# Exercises at the interface of a minibinder and a bacterial glyoxalase

The starting design is a helical minibinder of 92 residues that rests its third and fourth helices, and the loop between them, against a bacterial glyoxalase.

Target sequence: MSLSITDLKAYVPAQDFEVSKGFYQAMGFALSEGWGGTADFEMNGQRFRLQNYYVKDWAENFMMVIGVPDIEAWHQRAKEVVASGRYAPARYMPPEPVDDSSVLHVWDPCGVLLIFVQ

Starting binder sequence: GKVTREELVQAFKALIEAFNEMGIESETMDKIVAYAEKLEKGELSKEEMEELEALLKELFEEIKKYPKPMSPTFLFSLNRAGELLSQYIKQQ

Predicted structure:
């Protein structure tokens, strides 16, 4: 019998829980509220858990690589989310080539790095 | 799934153990321990369970201000105990 898993979920830090929660909703992830200090986010069966706890070094060294089929759609979404001003200091860098891929860097409000790859 | 009292008690035991390993003193945690003992005996009213849930939230706000990071085990255990307690209260 080969090894299997049924779920995998990273705990993602948040400094201002409500601001971070709003950021991920605005980026298009579906929210399921958790008890007091967590919120579950999902898209196409990919899940993570936002945790209302912040250590600077944890957030600054946290990154997720997110494979996407349409990086320009994500670029436009990130641009809109950042331009709203509601999730400062969230920011992004436009897509750029890296090897055979296109890469979009997006930082959430507390410095967590989302690396979208097409 | 339906939360049993035994599952809830085990979640609180894990929380208490993880907290004690950090060597921190907390009046809020002392109160949580007292309520957890009553829960294990089946002596906690619904109102007392709601008070216990409020204590967990109070503890969470307290540890966010602590100058050193909490262990990941403690953070997981606190969340787990809160989730199970919230579900258990709704079953009452």
């Amino acid at each position: 019998m080969s090894l299997s898993i049924t779920d995998l979920k990273a705990y993602v830090p948040a400094q201002d829980f409500e601001v971070s929660k709003g950021f991920y909703q605005a980026m298009g992830f579906a929210l399921s509220e958790g008890w007091g200090g967590t919120a579950d986010f999902e898209m196409n069966g990919q899940r993570f858990r936002l945790q209302n706890y912040y250590v600077k070094d944890w957030a600054e060294n946290f990154m997720m690589v997110i494979g996407v089929p349409d990086i320009e759609a994500w670029h436009q979404r990130a641009k809109e989310v950042v331009a709203s001003g509601r999730y400062a200091p969230a920011r992004y860098m436009p897509p750029e080539p890296v090897d055979d891929s296109s890469v979009l860097h997006v930082w959430d409000p507390c410095g967590v790095l989302l690396i979208f790859v097409q | 799934g339906k939360v049993t009292r035994e599952e809830l008690v085990q979640a609180f035991k894990a929380l208490i153990e993880a907290f004690n390993e950090m060597g921190i003193e907390s009046e809020t945690m002392d109160k949580i321990v007292a309520y957890a003992e009553k829960l294990e005996k089946g002596e906690l009213s619904k109102e007392e369970m709601e008070e216990l849930e409020a204590l967990l939230k109070e503890l969470f706000e307290e540890i966010k201000k602590y100058p050193k990071p909490m262990s990941p085990t403690f953070l997981f255990s606190l969340n787990r105990a809160g989730e199970l307690l919230s579900q258990y209260i709704k079953q009452q």

Every structure and binding outcome here is predicted by computation, not measured.

At one end of the interface, binder residues E53, L56, K57, G82 and E83 gather around target W35. In the middle, binder F60 lies against target G37 and N52, while binder N79 hydrogen-bonds to target T38. At the other end, binder I63, M70 and L75 surround target Y53, and binder P69 meets target V55.

Each mutant is compared with the template, meaning the best design so far. All changes are in the binder.

## Helices 3 and 4

Problem: What does P72Q do near the start of helix 4?

Solution: The predicted effect is strongly positive. Proline only grazes target W58, whereas glutamine packs against that ring and hydrogen-bonds to target Q51, probably because it is long enough to reach and carries an amide. Binder N79 also engages target G37, although some packing on target W35 and Y11 is lost. P72Q enters the template.

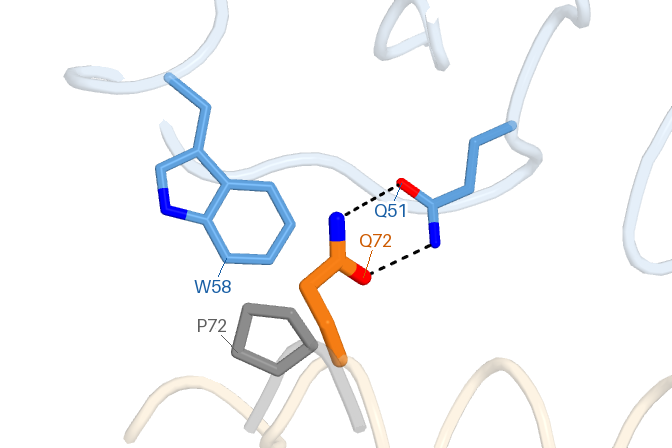
P72Q beside target Q51 and W58, with the old side chain gray, the new one orange and target residues blue. Throughout, dashed lines are the polar contacts of just the one model drawn; the text goes by what most predictions agree on, which may be fewer bonds.

Problem: How does K64V, in helix 3, fare?

Solution: It ranks far lower and is discarded. The lysine donates a hydrogen bond to target N52, which a short, nonpolar valine side chain cannot do. That loss is a plausible cause, but the mutant cannot be placed reliably on the target.

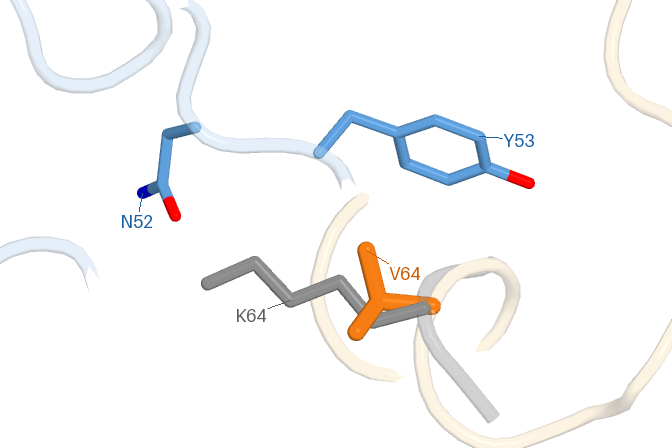
K64V overlaid on the template's pose, with target N52 and Y53.

Problem: What follows when E53K reverses a charge in helix 3?

Solution: The change is predicted to be strongly deleterious and is dropped. Glutamate accepts a hydrogen bond from target W35, while the lysine mutant has no dependable binding pose. A lysine side chain is a donor, so the position may need an acceptor.

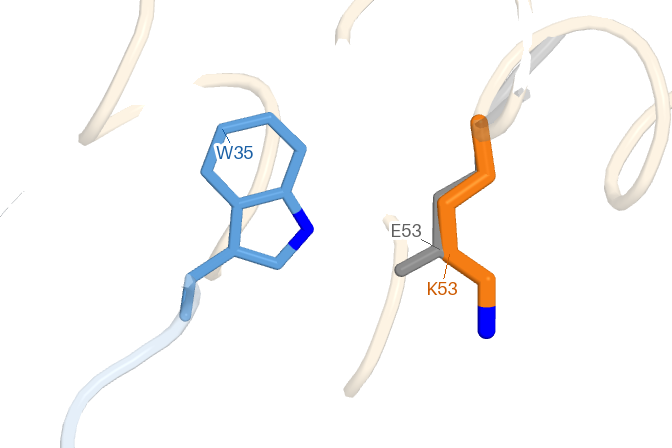
E53K overlaid on the template's pose, with target W35.

Problem: What happens when E53N in helix 3 is combined with M70V in the loop?

Solution: The modelled interface improves, and both changes join the template. Asparagine keeps the hydrogen bond to target W35, consistent with an acceptor mattering more than a negative charge. Valine preserves methionine's packing and backbone hydrogen bond with target Y53. Target W35 gains a bond from binder K57 to its backbone and packing from binder L78, but loses its bond to binder G82. Neither change can be credited alone.

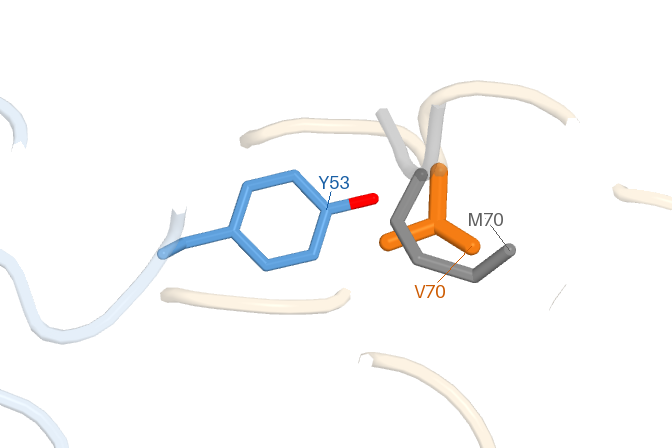
M70V beside target Y53.

## The connecting loop and the surrounding helices

Problem: Does K38R, over in helix 2, make a difference?

Solution: It is predicted to be neutral, and the template keeps lysine. Both side chains are positively charged, and neither makes lasting contact with the target.

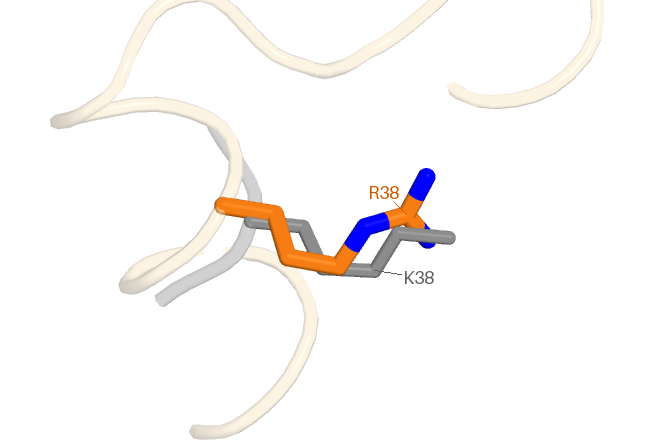
K38R, with no target residue near enough to draw.

Problem: What is the effect of shortening a helix 3 side chain with I63V?

Solution: The mutant ranks about the same, so isoleucine stays. Isoleucine packs against target Y53 and valine only brushes it, which suggests that this particular contact contributes little.

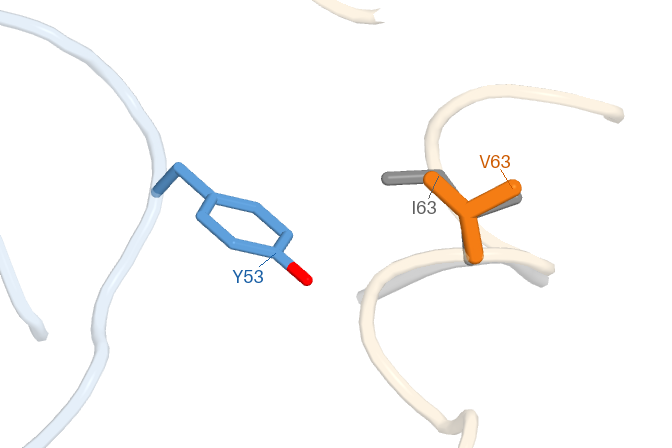
I63V beside target Y53.

Problem: How do V70K in the loop and L78F in helix 4 fare together?

Solution: The predicted effect is strongly negative, and neither is kept. In the template, V70 lies against target Y53 and L78 against target W35; the mutant yields no trustworthy complex. A charge beside one ring or added bulk beside the other could be responsible, and the pair does not separate them.

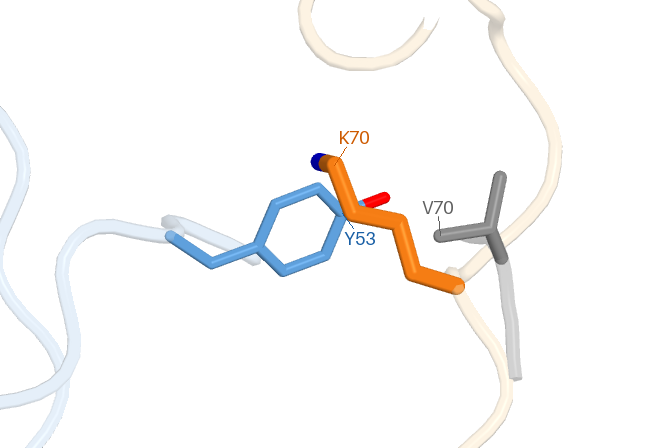
V70K overlaid on the template's pose, with target Y53.

Problem: What does V70P do at the same loop position?

Solution: The mutant is predicted to bind more weakly, so valine remains. Proline still packs against target Y53, but the backbone hydrogen bond to that residue disappears. Proline has no backbone NH and restricts the shape of a loop, either of which could explain the loss.

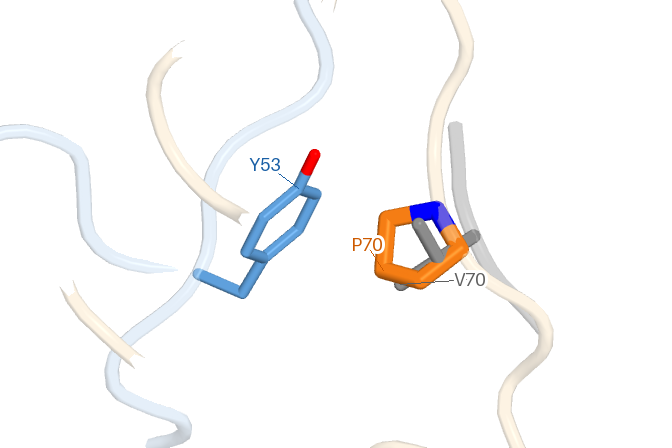
V70P beside target Y53.

## The middle of the binding face and its outskirts

Problem: What comes of turning an amide into an acid with N79D in helix 4?

Solution: The predicted effect is neutral, and the change is not adopted. Aspartate retains asparagine's packing on target G37 and the bond to its backbone, and adds a hydrogen bond to target T38. It no longer packs on target W35, which gains contacts from binder F60 and E83. The similar shapes of the two side chains may make them interchangeable here.

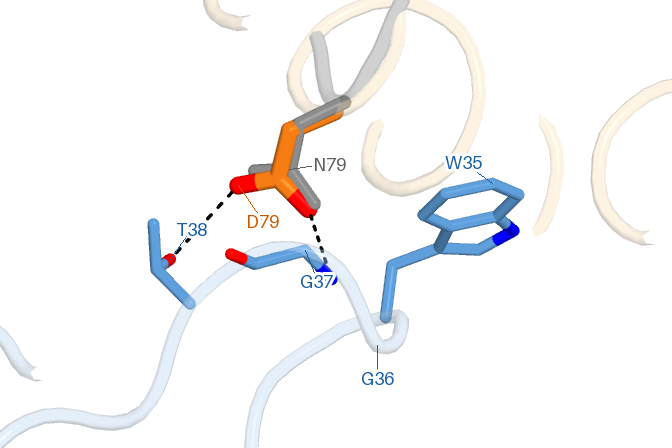
N79D with target W35, G36, G37 and T38.

Problem: How does helix 4 respond to L75E?

Solution: The mutant ranks far lower and is set aside. Leucine packs against target Y53, whereas with glutamate no convincing arrangement emerges. The likely reason is the cost of burying a charge where a hydrocarbon covered an aromatic ring.

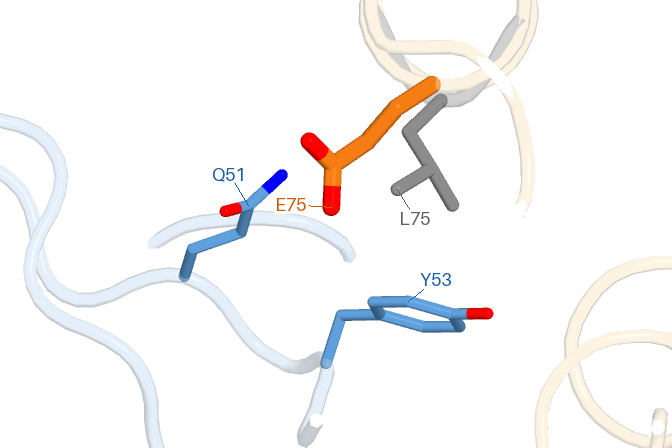
L75E overlaid on the template's pose, with target Q51 and Y53.

Problem: What happens when F60L replaces an aromatic ring in helix 3?

Solution: The mutant is predicted to bind more tightly and becomes the template. Phenylalanine presses on target G37 and N52, while leucine only skims these and target W35 and G36. Meanwhile binder K64 packs against target N52, and binder N79 gains hydrogen bonds to target T38, including its backbone. The smaller hydrophobic residue may let its neighbours settle closer.

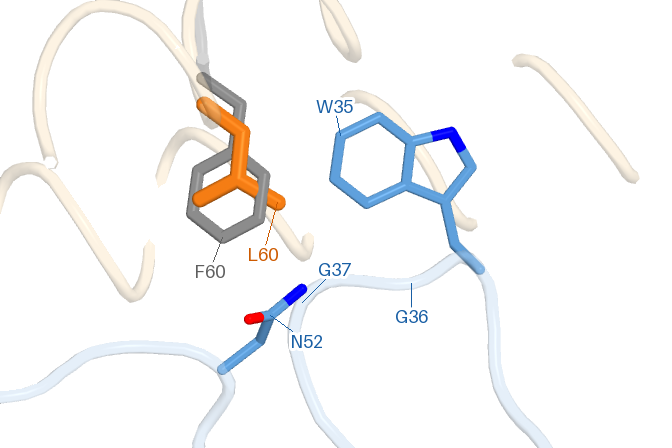
F60L with target W35, G36, G37 and N52.

Problem: Does adding a methyl group in the loop, through S71T, matter?

Solution: The ranking is essentially unchanged, and serine is retained. Neither residue steadily touches the target. Binder L60 gains packing on target W35, and binder L75 on target W58, without a predicted benefit.

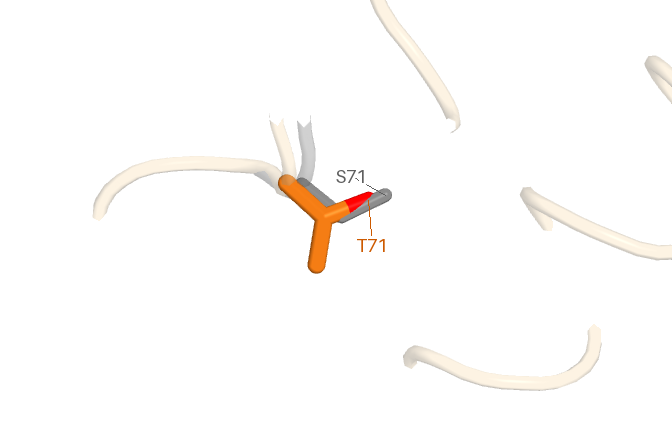
S71T, with no target residue close enough to show.

Problem: How does K38R in helix 2 behave on the present template?

Solution: It is again predicted to be neutral and is left out. Arginine, like lysine, has no steady partner on the target. Binder K64 loses its packing on target N52, apparently at little cost.

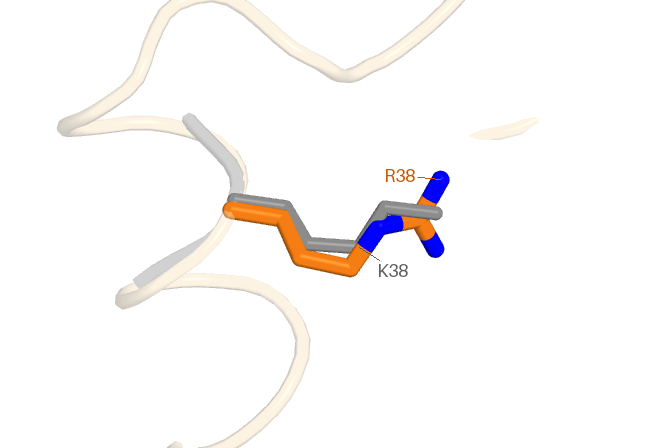
K38R, with no target residue within drawing distance.

Problem: What does the polar change L60Q do in helix 3?

Solution: The modelled interface deteriorates sharply, so leucine stays. In place of leucine's light contacts, glutamine packs on target N52 and hydrogen-bonds to its backbone. However, target W35 loses its hydrogen bonds with binder N53 and K57 and its packing with binder L56. The new bond may draw helix 3 away from a more valuable site.

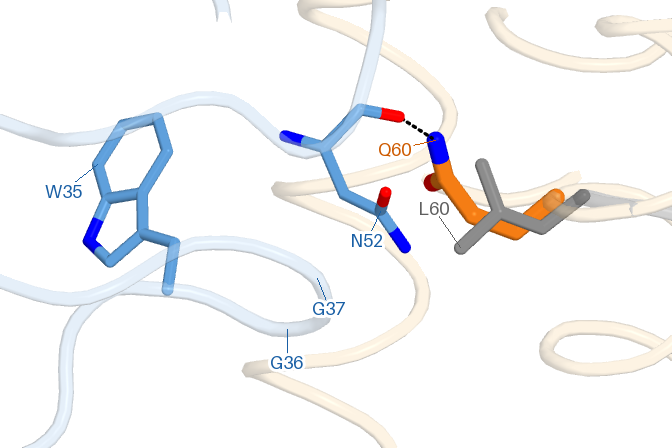
L60Q with target W35, G36, G37 and N52.

## Along the helices facing the target's loops

Problem: How does L78Y, in helix 4, compare with the template?

Solution: It is predicted to be highly deleterious and is rejected. Tyrosine packs against target W35 just as leucine does, but binder Q72 loses its bond to target Q51, and binder N79 lets go of target G37. New packing on target W58 and T38 does not compensate. The larger ring may displace helix 4, which would also fit the earlier mutant containing L78F.

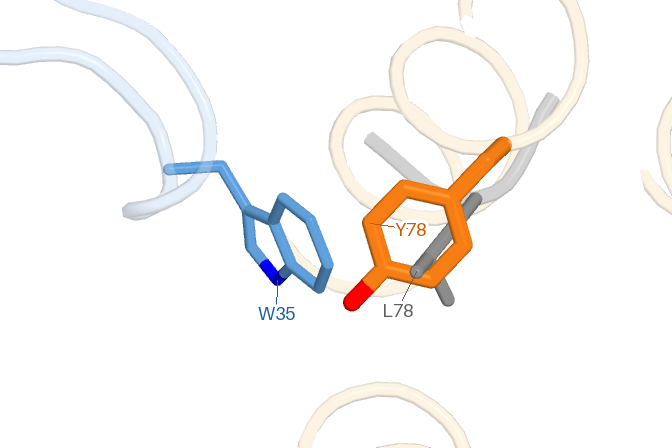
L78Y beside target W35.

Problem: What is the outcome of K64L in helix 3?

Solution: Binding is predicted to be much weaker, and lysine is kept. Lysine both packs on target N52 and hydrogen-bonds to it; the leucine mutant has no reliable placement. Since valine fares similarly, the position seems to need lysine's reach and polar tip.

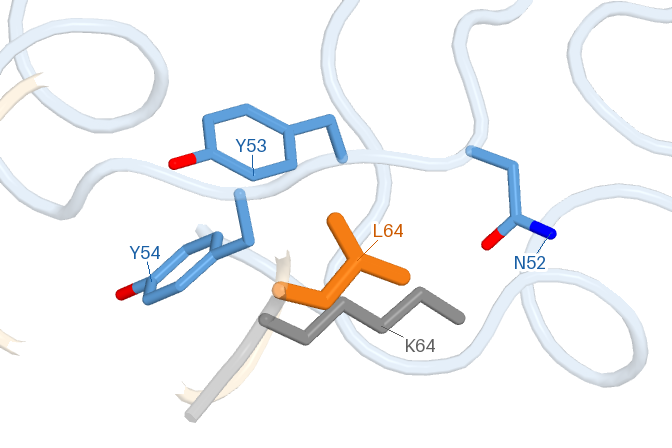
K64L overlaid on the template's pose, with target N52, Y53 and Y54.

Problem: What results when N79T exchanges one small polar residue for another in helix 4?

Solution: The predicted effect is strongly negative, so asparagine remains. Threonine packs on target T38 but lacks asparagine's hydrogen bonds to target G37 and T38. Binder N53, L56 and K57 also lose contacts with target W35, despite gains elsewhere that include a salt bridge from binder E83 to target R49. Unlike asparagine and aspartate, threonine probably cannot extend its polar group to the target's backbone.

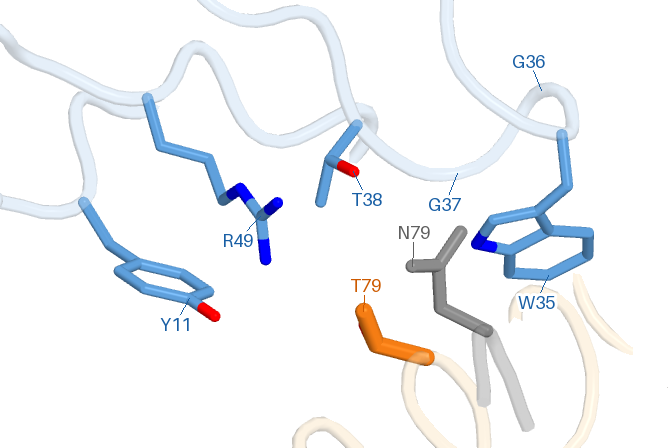
N79T with target Y11, W35, G36, G37, T38 and R49.

Problem: What does M49L do in helix 3?

Solution: The mutant ranks about level with the template and is not carried forward. Neither side chain holds a contact with the target, and added packing of binder L60 on target W35 makes no evident difference.

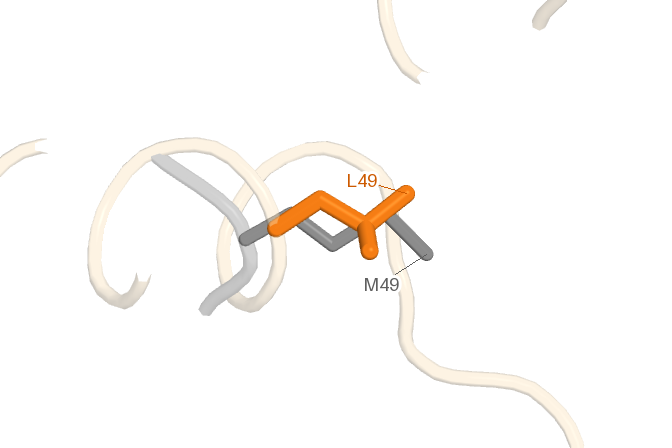
M49L, with no target residue near enough to draw.

## The interface as a whole

The best design overall is the template established by F60L. It carries E53N, F60L, M70V and P72Q, ranks far higher than the starting design, and has a confidently predicted interface.

Final binder sequence: GKVTREELVQAFKALIEAFNEMGIESETMDKIVAYAEKLEKGELSKEEMEELNALLKELLEEIKKYPKPVSQTFLFSLNRAGELLSQYIKQQ

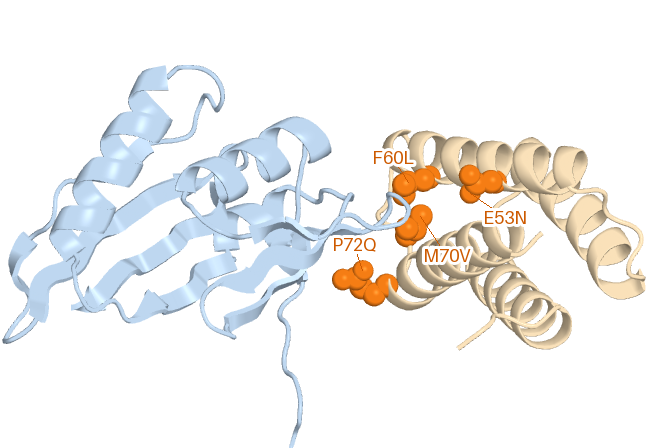
The whole final complex, with the target pale blue, the binder pale orange and side chains that differ from the start as orange spheres.

The predictions favor a binder that holds both target W35 and target Y53. Around W35, they favor a hydrogen-bond acceptor such as asparagine at binder position 53, supported by L56, K57 and L78. Around Y53, they favor leucine at binder position 75 and a nonpolar residue at 70 that preserves the backbone hydrogen bond, while 63 tolerates isoleucine or valine.

Polar side chains of suitable reach complete the modelled interface: binder Q72 for target Q51 and W58, binder K64 for target N52, and asparagine or aspartate at binder position 79 for target G37 and T38. At binder position 60, a modest hydrophobic residue, leucine, is preferred to phenylalanine.

The predictions argue against giving the binder lysine at 53, glutamine at 60, aliphatic residues at 64, proline at 70, glutamate at 75, tyrosine at 78 or threonine at 79. Conservative changes away from the contact surface offer little, and a new contact is no predicted gain when it comes at the expense of the hydrogen bonds around target W35 and G37.